Scientist: A methionine flanked by phenylalanines marks this site on the paired amphipathic helix protein Sin3a from Mucorales.

The target sequence is: MDITEEHTKVIKQKDALTFLDDVRSEFPDDNNKVYQEFIAIMVDFRTKEIGTKQVLERTMQLFMGHHSLIQNFLQFLPPGHVLQKPKDLHDSTCIEITTPSGDLIIVDSTRGIVE

The starting 94-residue minibinder is: PSAAEQIAAARIQIVKDKRMIRFYKELLKDLKGDVREFYRRLASGELAALGKEALDQAEFEYNMVIFARANSKIMIKDNKASIVRNRRLIAALQ

How do they meet?

Colleague: Binder helix 3 lies along that hydrophobic surface, while helix 1 reaches target V10 and R46. All structures and outcomes here are computed predictions, with no assay behind them.

Scientist: What does N71->F in binder helix 3 do?

Colleague: The design ranks worse than the start. Phenylalanine keeps asparagine's contacts with target Y35 and I39 and adds L20, but loses the hydrogen bond to Y35. The rigid ring may fit awkwardly.

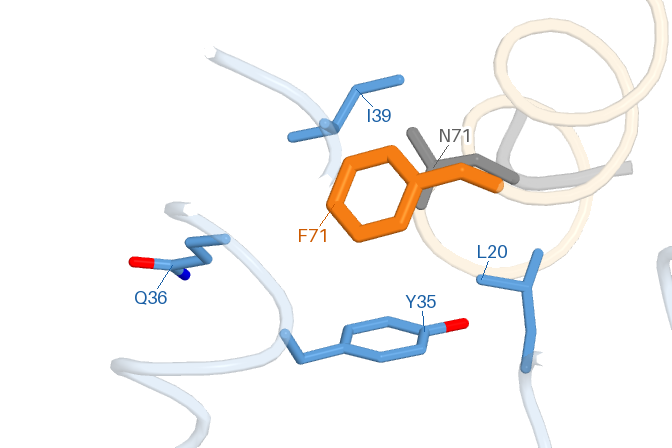
N71->F near target L20, Y35 and I39, with the old side chain gray, the new one orange and target residues blue. Throughout, dashed lines are the polar contacts of just the one model drawn; the text follows the consensus of the predictions, so the two can differ.

Scientist: And F67->S with A70->T, on the same helix?

Colleague: Computed binding goes down sharply, and no reliable complex emerges. Binder F67 lay against target I11, A16, F19, L20, F38 and F76, and binder A70 against A16 and L17. Polar groups probably suit this greasy patch poorly, though neither mutation is isolated.

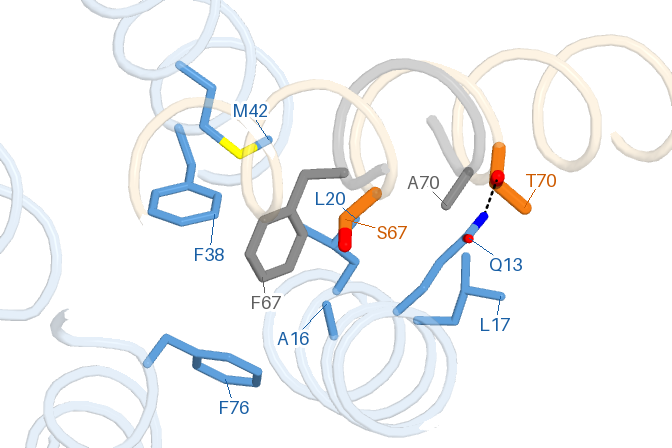
F67->S and A70->T near target A16, L17, F38 and F76.

Scientist: What about A70->P alone?

Colleague: It is inferior by the score. Proline retains target L17 but loses A16, and binder I74 leaves target L20. Lacking a backbone amide hydrogen, proline may distort the helix.

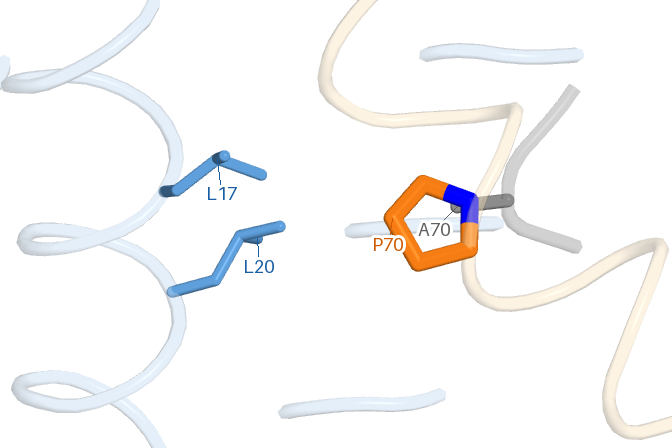
A70->P near target L17 and L20, with the old binder laid onto the new pose.

Scientist: How does F60->H in helix 3 fare?

Colleague: It ranks far worse. Phenylalanine fills a pocket of target F45, T52, V55, L77 and P78. Histidine hydrogen-bonds to T52 but loses V55 and L77, and burying a polar ring there may be costly.

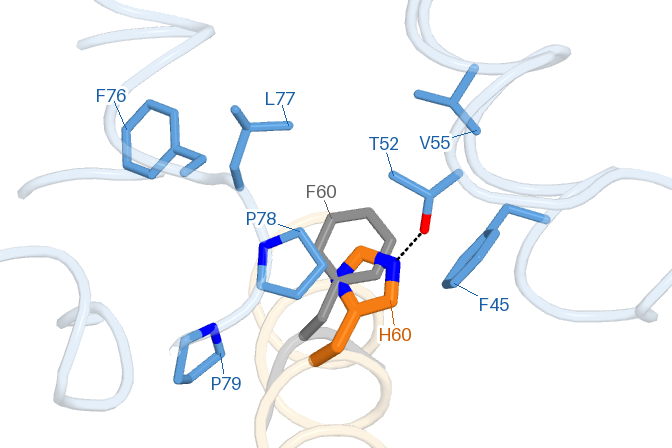
F60->H among target F45, T52, V55, L77 and P78.

Scientist: Suppose the mutation is N71->S?

Colleague: Computed binding goes up, making this the running best. Serine gives up target Y35 and keeps I39, while binder Y24, L27 and D30 gain contact with target I39, V43 and R46, respectively. A smaller residue may let helix 1 settle closer.

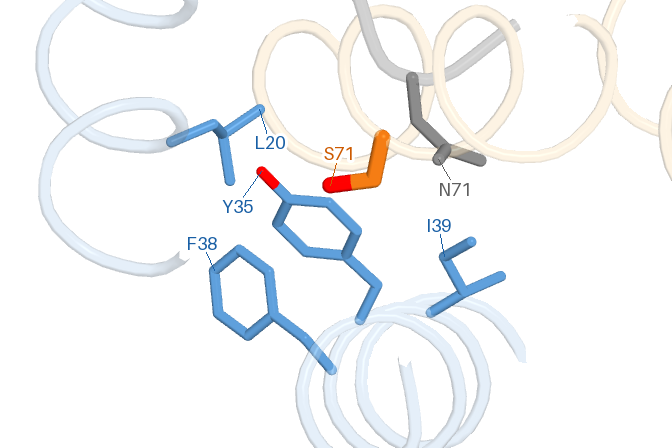
N71->S near target L20, Y35, F38 and I39.

Scientist: From there, what does D30->Q in helix 1 do?

Colleague: The rank holds about level, so aspartate stays. Its salt bridge to target R46 becomes a hydrogen bond, apparently an adequate substitute.

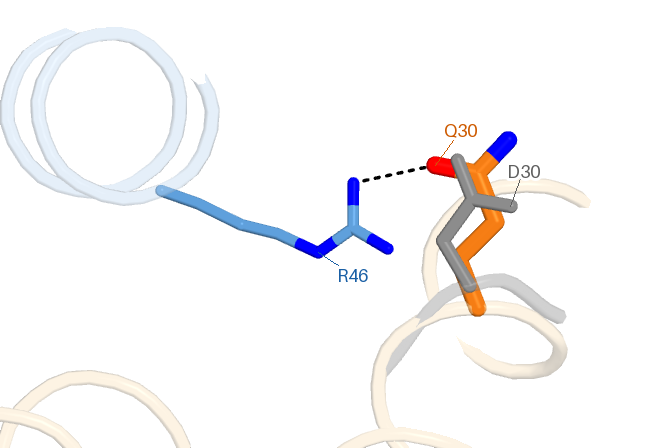
D30->Q beside target R46.

Scientist: And K52->G in the binder's loop, with S71->L?

Colleague: The pair is predicted to stabilize the complex and becomes the running best. Where serine met only target I39, leucine also reaches L20, Y35 and F38. Glycine sheds just a glancing contact with target P79. Leucine plausibly fills the hollow more comfortably than phenylalanine, but the loop mutation may contribute.

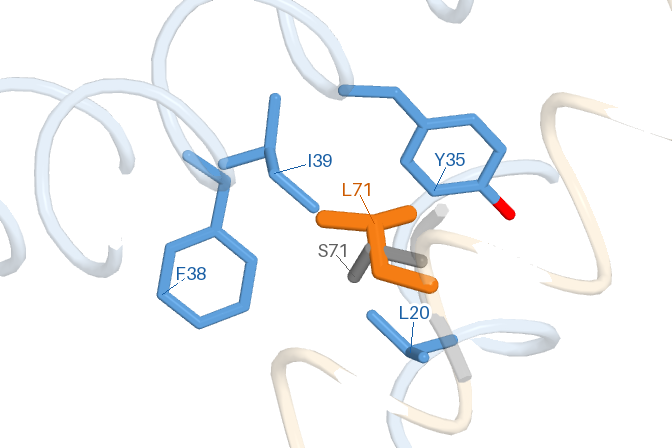
S71->L among target L20, Y35, F38 and I39.

Scientist: What about binder F38->P in helix 1 with Y62->A in helix 3?

Colleague: That is predicted to destabilize the complex. Both rings rested on target V10; alanine still does, but proline has no lasting contact. Binder D30 also loses its salt bridge to target R46. Lost surface or a disturbed helix could be responsible.

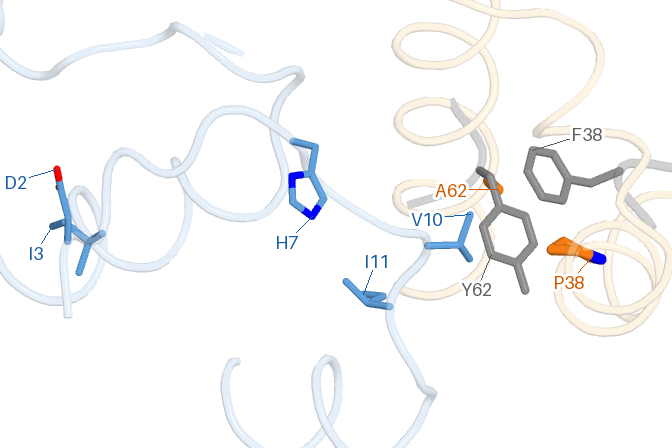
Y62->A and F38->P near target H7, V10 and I11.

Scientist: How do F60->M and R69->E in helix 3 compare?

Colleague: Computed binding is essentially unchanged, and neither is kept. Methionine, also hydrophobic, reaches the same pocket residues as phenylalanine. Glutamate loses arginine's hydrogen bond to target Q13, while binder D56 gains one to target H81, so effects may cancel.

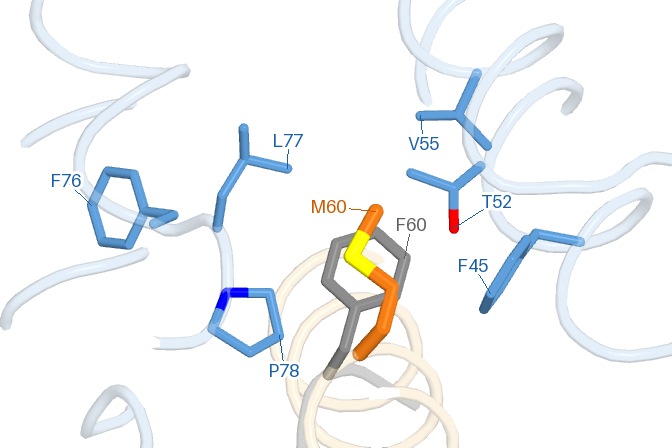
F60->M among target F45, T52, V55, L77 and P78.

Scientist: Does D30->E change anything?

Colleague: It ties with the running best, which stands. The longer acid preserves the salt bridge to target R46, whose flexible side chain can presumably accommodate either length.

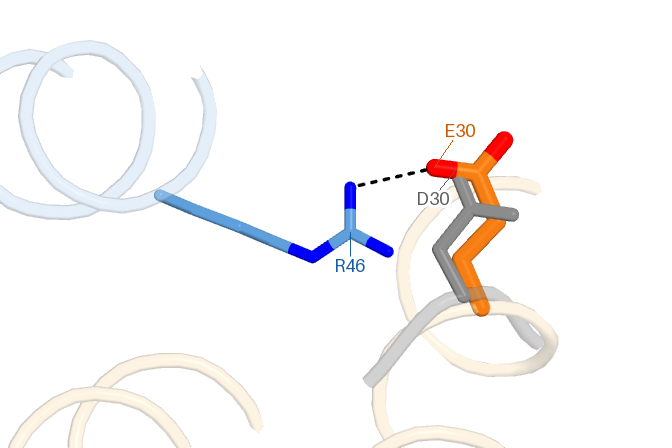
D30->E beside target R46.

Scientist: What happens with Y24->L in helix 1 and F67->V?

Colleague: This design is superior by the score and becomes the running best. Leucine only grazes target I39, where tyrosine rested. Valine keeps target F38 and F76 but gives up I11, A16, F19 and F73. Meanwhile binder F23 gains target V43, and binder D56 gains target H81 and P100. Smaller hydrophobic residues may let the binder reseat, though neither mutation can take sole credit.

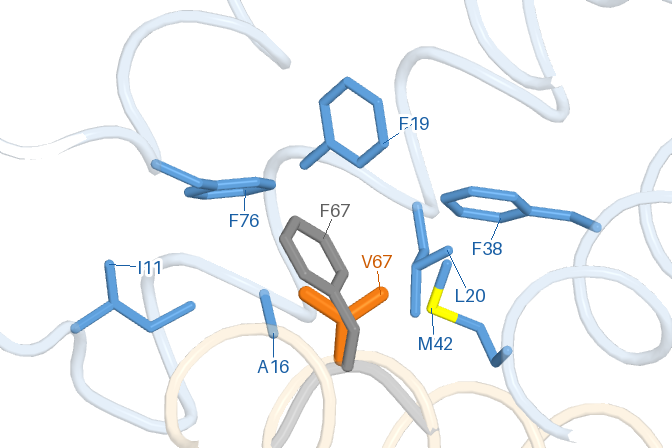
F67->V near target I11, A16, F19, F38 and F76.

Scientist: And L42->W in helix 1 with D78->M in helix 3?

Colleague: They rank about the same and are not carried forward. Leucine hardly reached the target, whereas tryptophan lies on its M1, I3, E6 and H7, hydrogen-bonding to E6 and H7. Methionine replaces a salt bridge to target R24 and a hydrogen bond to N32 with packing against those residues and Y35. Gains may offset losses, or the target's N-terminus may offer little.

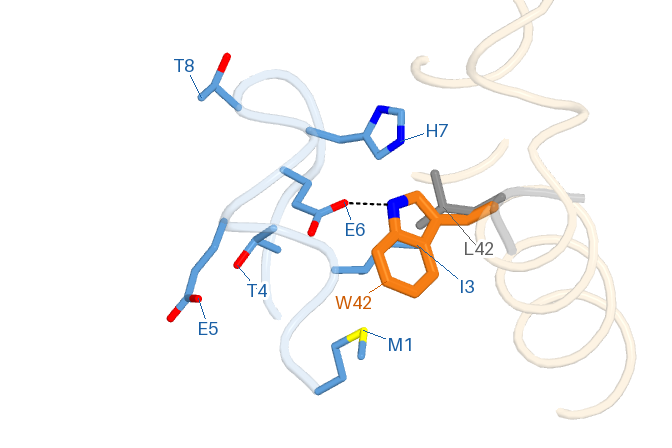
L42->W near target M1, I3, E6 and H7.

Scientist: What does I66->D in helix 3 do?

Colleague: Computed binding stays level, and isoleucine is retained. Aspartate loses target I11 and merely brushes A16, suggesting a peripheral position that tolerates charge.

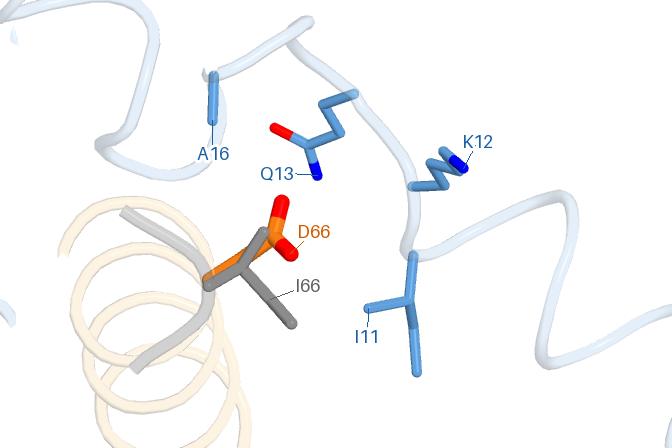
I66->D near target I11, K12, Q13 and A16.

Scientist: How about D30->E together with M64->L in helix 3?

Colleague: They are equivalent to the running best by the score, so it stands. The salt bridge to target R46 persists, and leucine keeps target M42, F45 and F73 while losing F76. A similarly sized hydrophobic residue seems sufficient.

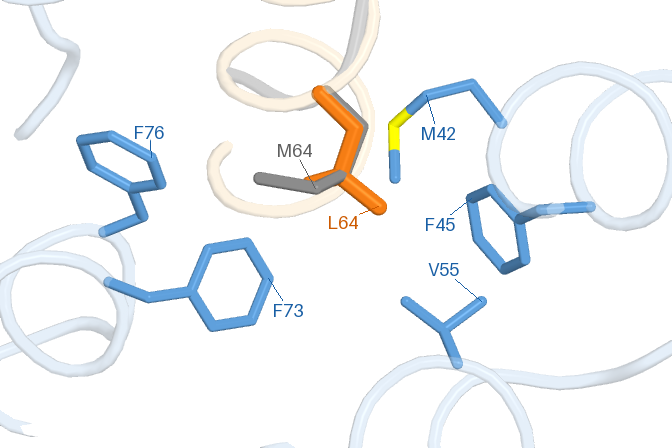
M64->L among target M42, F45, F73 and F76.

Scientist: And F23->Y in helix 1 with Y62->D?

Colleague: Predicted stability hardly moves, and neither is adopted. Tyrosine largely withdraws from target V43, and aspartate leaves target V10. New contacts from binder N63 and I66 to target K12 may compensate.

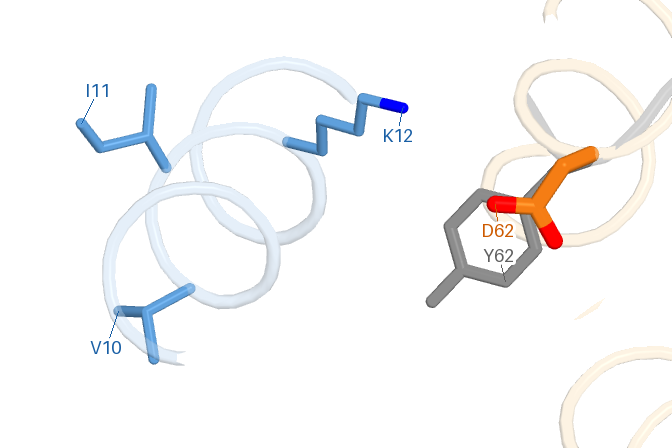
Y62->D near target V10, I11 and K12.

Scientist: What about Q57->E in helix 3?

Colleague: It ranks alongside the running best without replacing it. Glutamate loses target P100 but, like glutamine, can accept a hydrogen bond, and the one with target T52 survives.

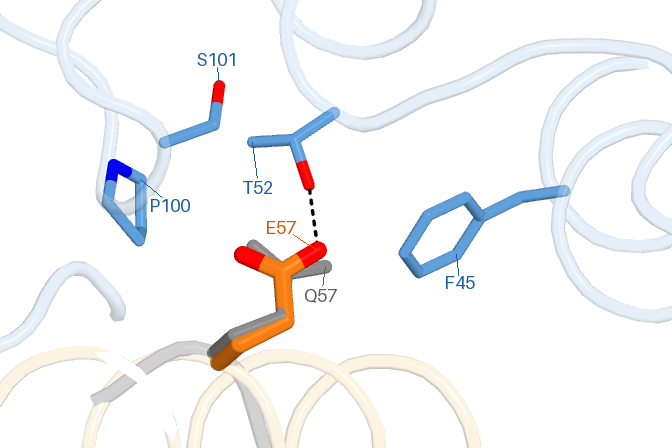
Q57->E near target F45, T52 and P100.

Scientist: How does E53->N, early in helix 3, fare with F60->N?

Colleague: Computed binding is about the same, so the running best stays. Binder position 53 lets go of target P100 and S101. At 60, asparagine trades packing against target F45, T52 and L77 for a hydrogen bond to T52 and contact with P78. The contacts don't explain why this is tolerated when histidine was not, though the surrounding binder now differs.

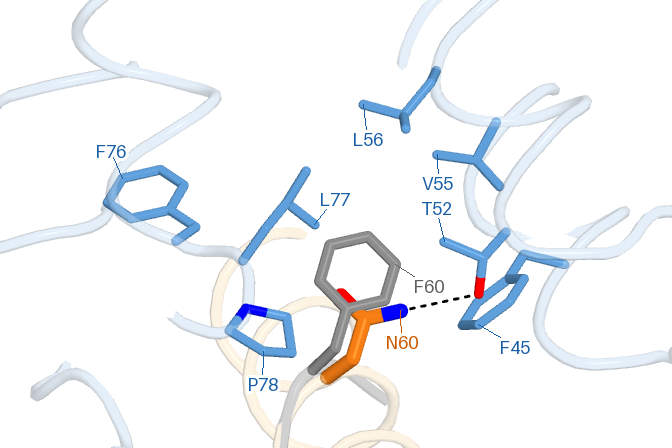
F60->N among target F45, T52, L77 and P78.

Scientist: What follows from I74->A in helix 3?

Colleague: The rank is much the same, and isoleucine stays. Alanine gives up packing against target L17, L20 and Y35, while binder F60 gains target V55. Bulk at 74 appears dispensable.

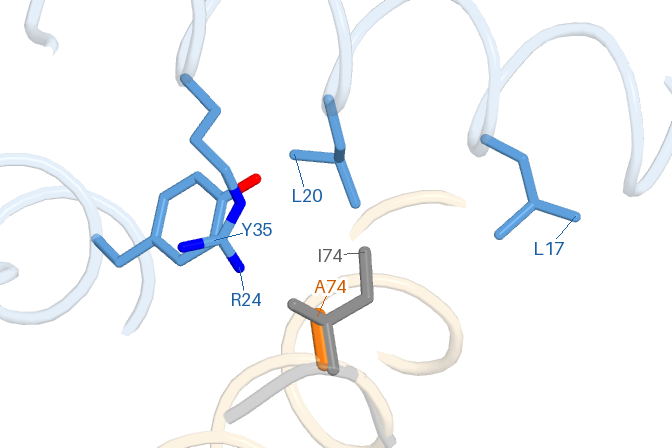
I74->A near target L17, L20, R24 and Y35.

Scientist: And Q57->L with F60->P?

Colleague: Computed binding drops steeply, and the binder cannot be placed with confidence. Leucine cannot make glutamine's hydrogen bond to target T52, and proline may kink helix 3 where it met target F45 and L77. Their effects cannot be separated.

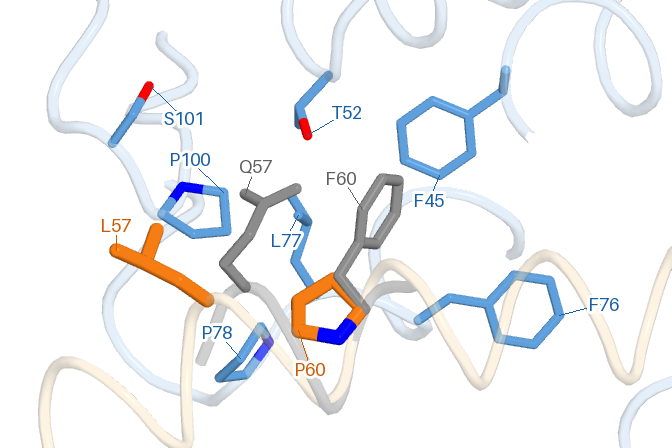
F60->P and Q57->L near target F45, T52 and L77, with the variant laid onto the earlier design's pose.

Scientist: Which design is best overall?

Colleague: The one carrying Y24->L, K52->G, F67->V and N71->L. It ranks far better than the start, with a confidently predicted interface.

Its sequence is: PSAAEQIAAARIQIVKDKRMIRFLKELLKDLKGDVREFYRRLASGELAALGGEALDQAEFEYNMVIVARALSKIMIKDNKASIVRNRRLIAALQ

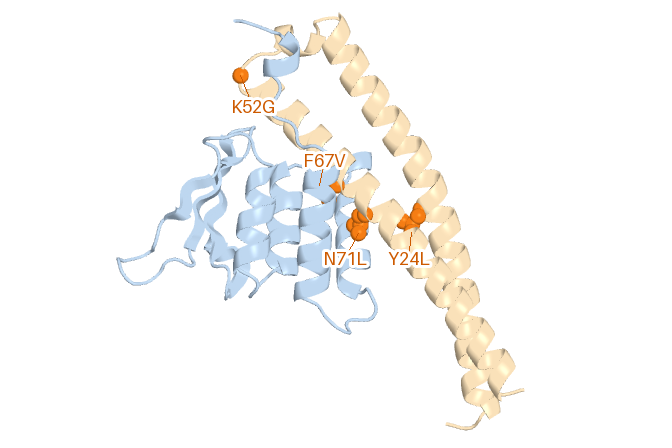
The final complex, with the target pale blue, the binder pale orange and side chains that differ from the start as orange spheres.

Scientist: So what does this target want from a binder?

Colleague: The predictions favor an intact helix 3 with a hydrophobic face of moderate bulk. That means phenylalanine or methionine at binder 60 against target F45 and L77, methionine or leucine at 64 against target M42, valine at 67 against target F38 and F76, and leucine at 71 against target L20, Y35 and I39. The support for those last two choices comes from paired mutations.

Around that core, the favored design places helix 1 acids by target R46, a hydrogen-bonding residue at 57 by target T52, and binder N63 against the backbone of target I11 and F76. Binder positions 30, 66 and 74 tolerate the substitutions tried, and extra contacts alone need not improve the rank. The predictions disfavor histidine at 60, phenylalanine at 71, the polar pair at 67 and 70, and proline in either contacting helix.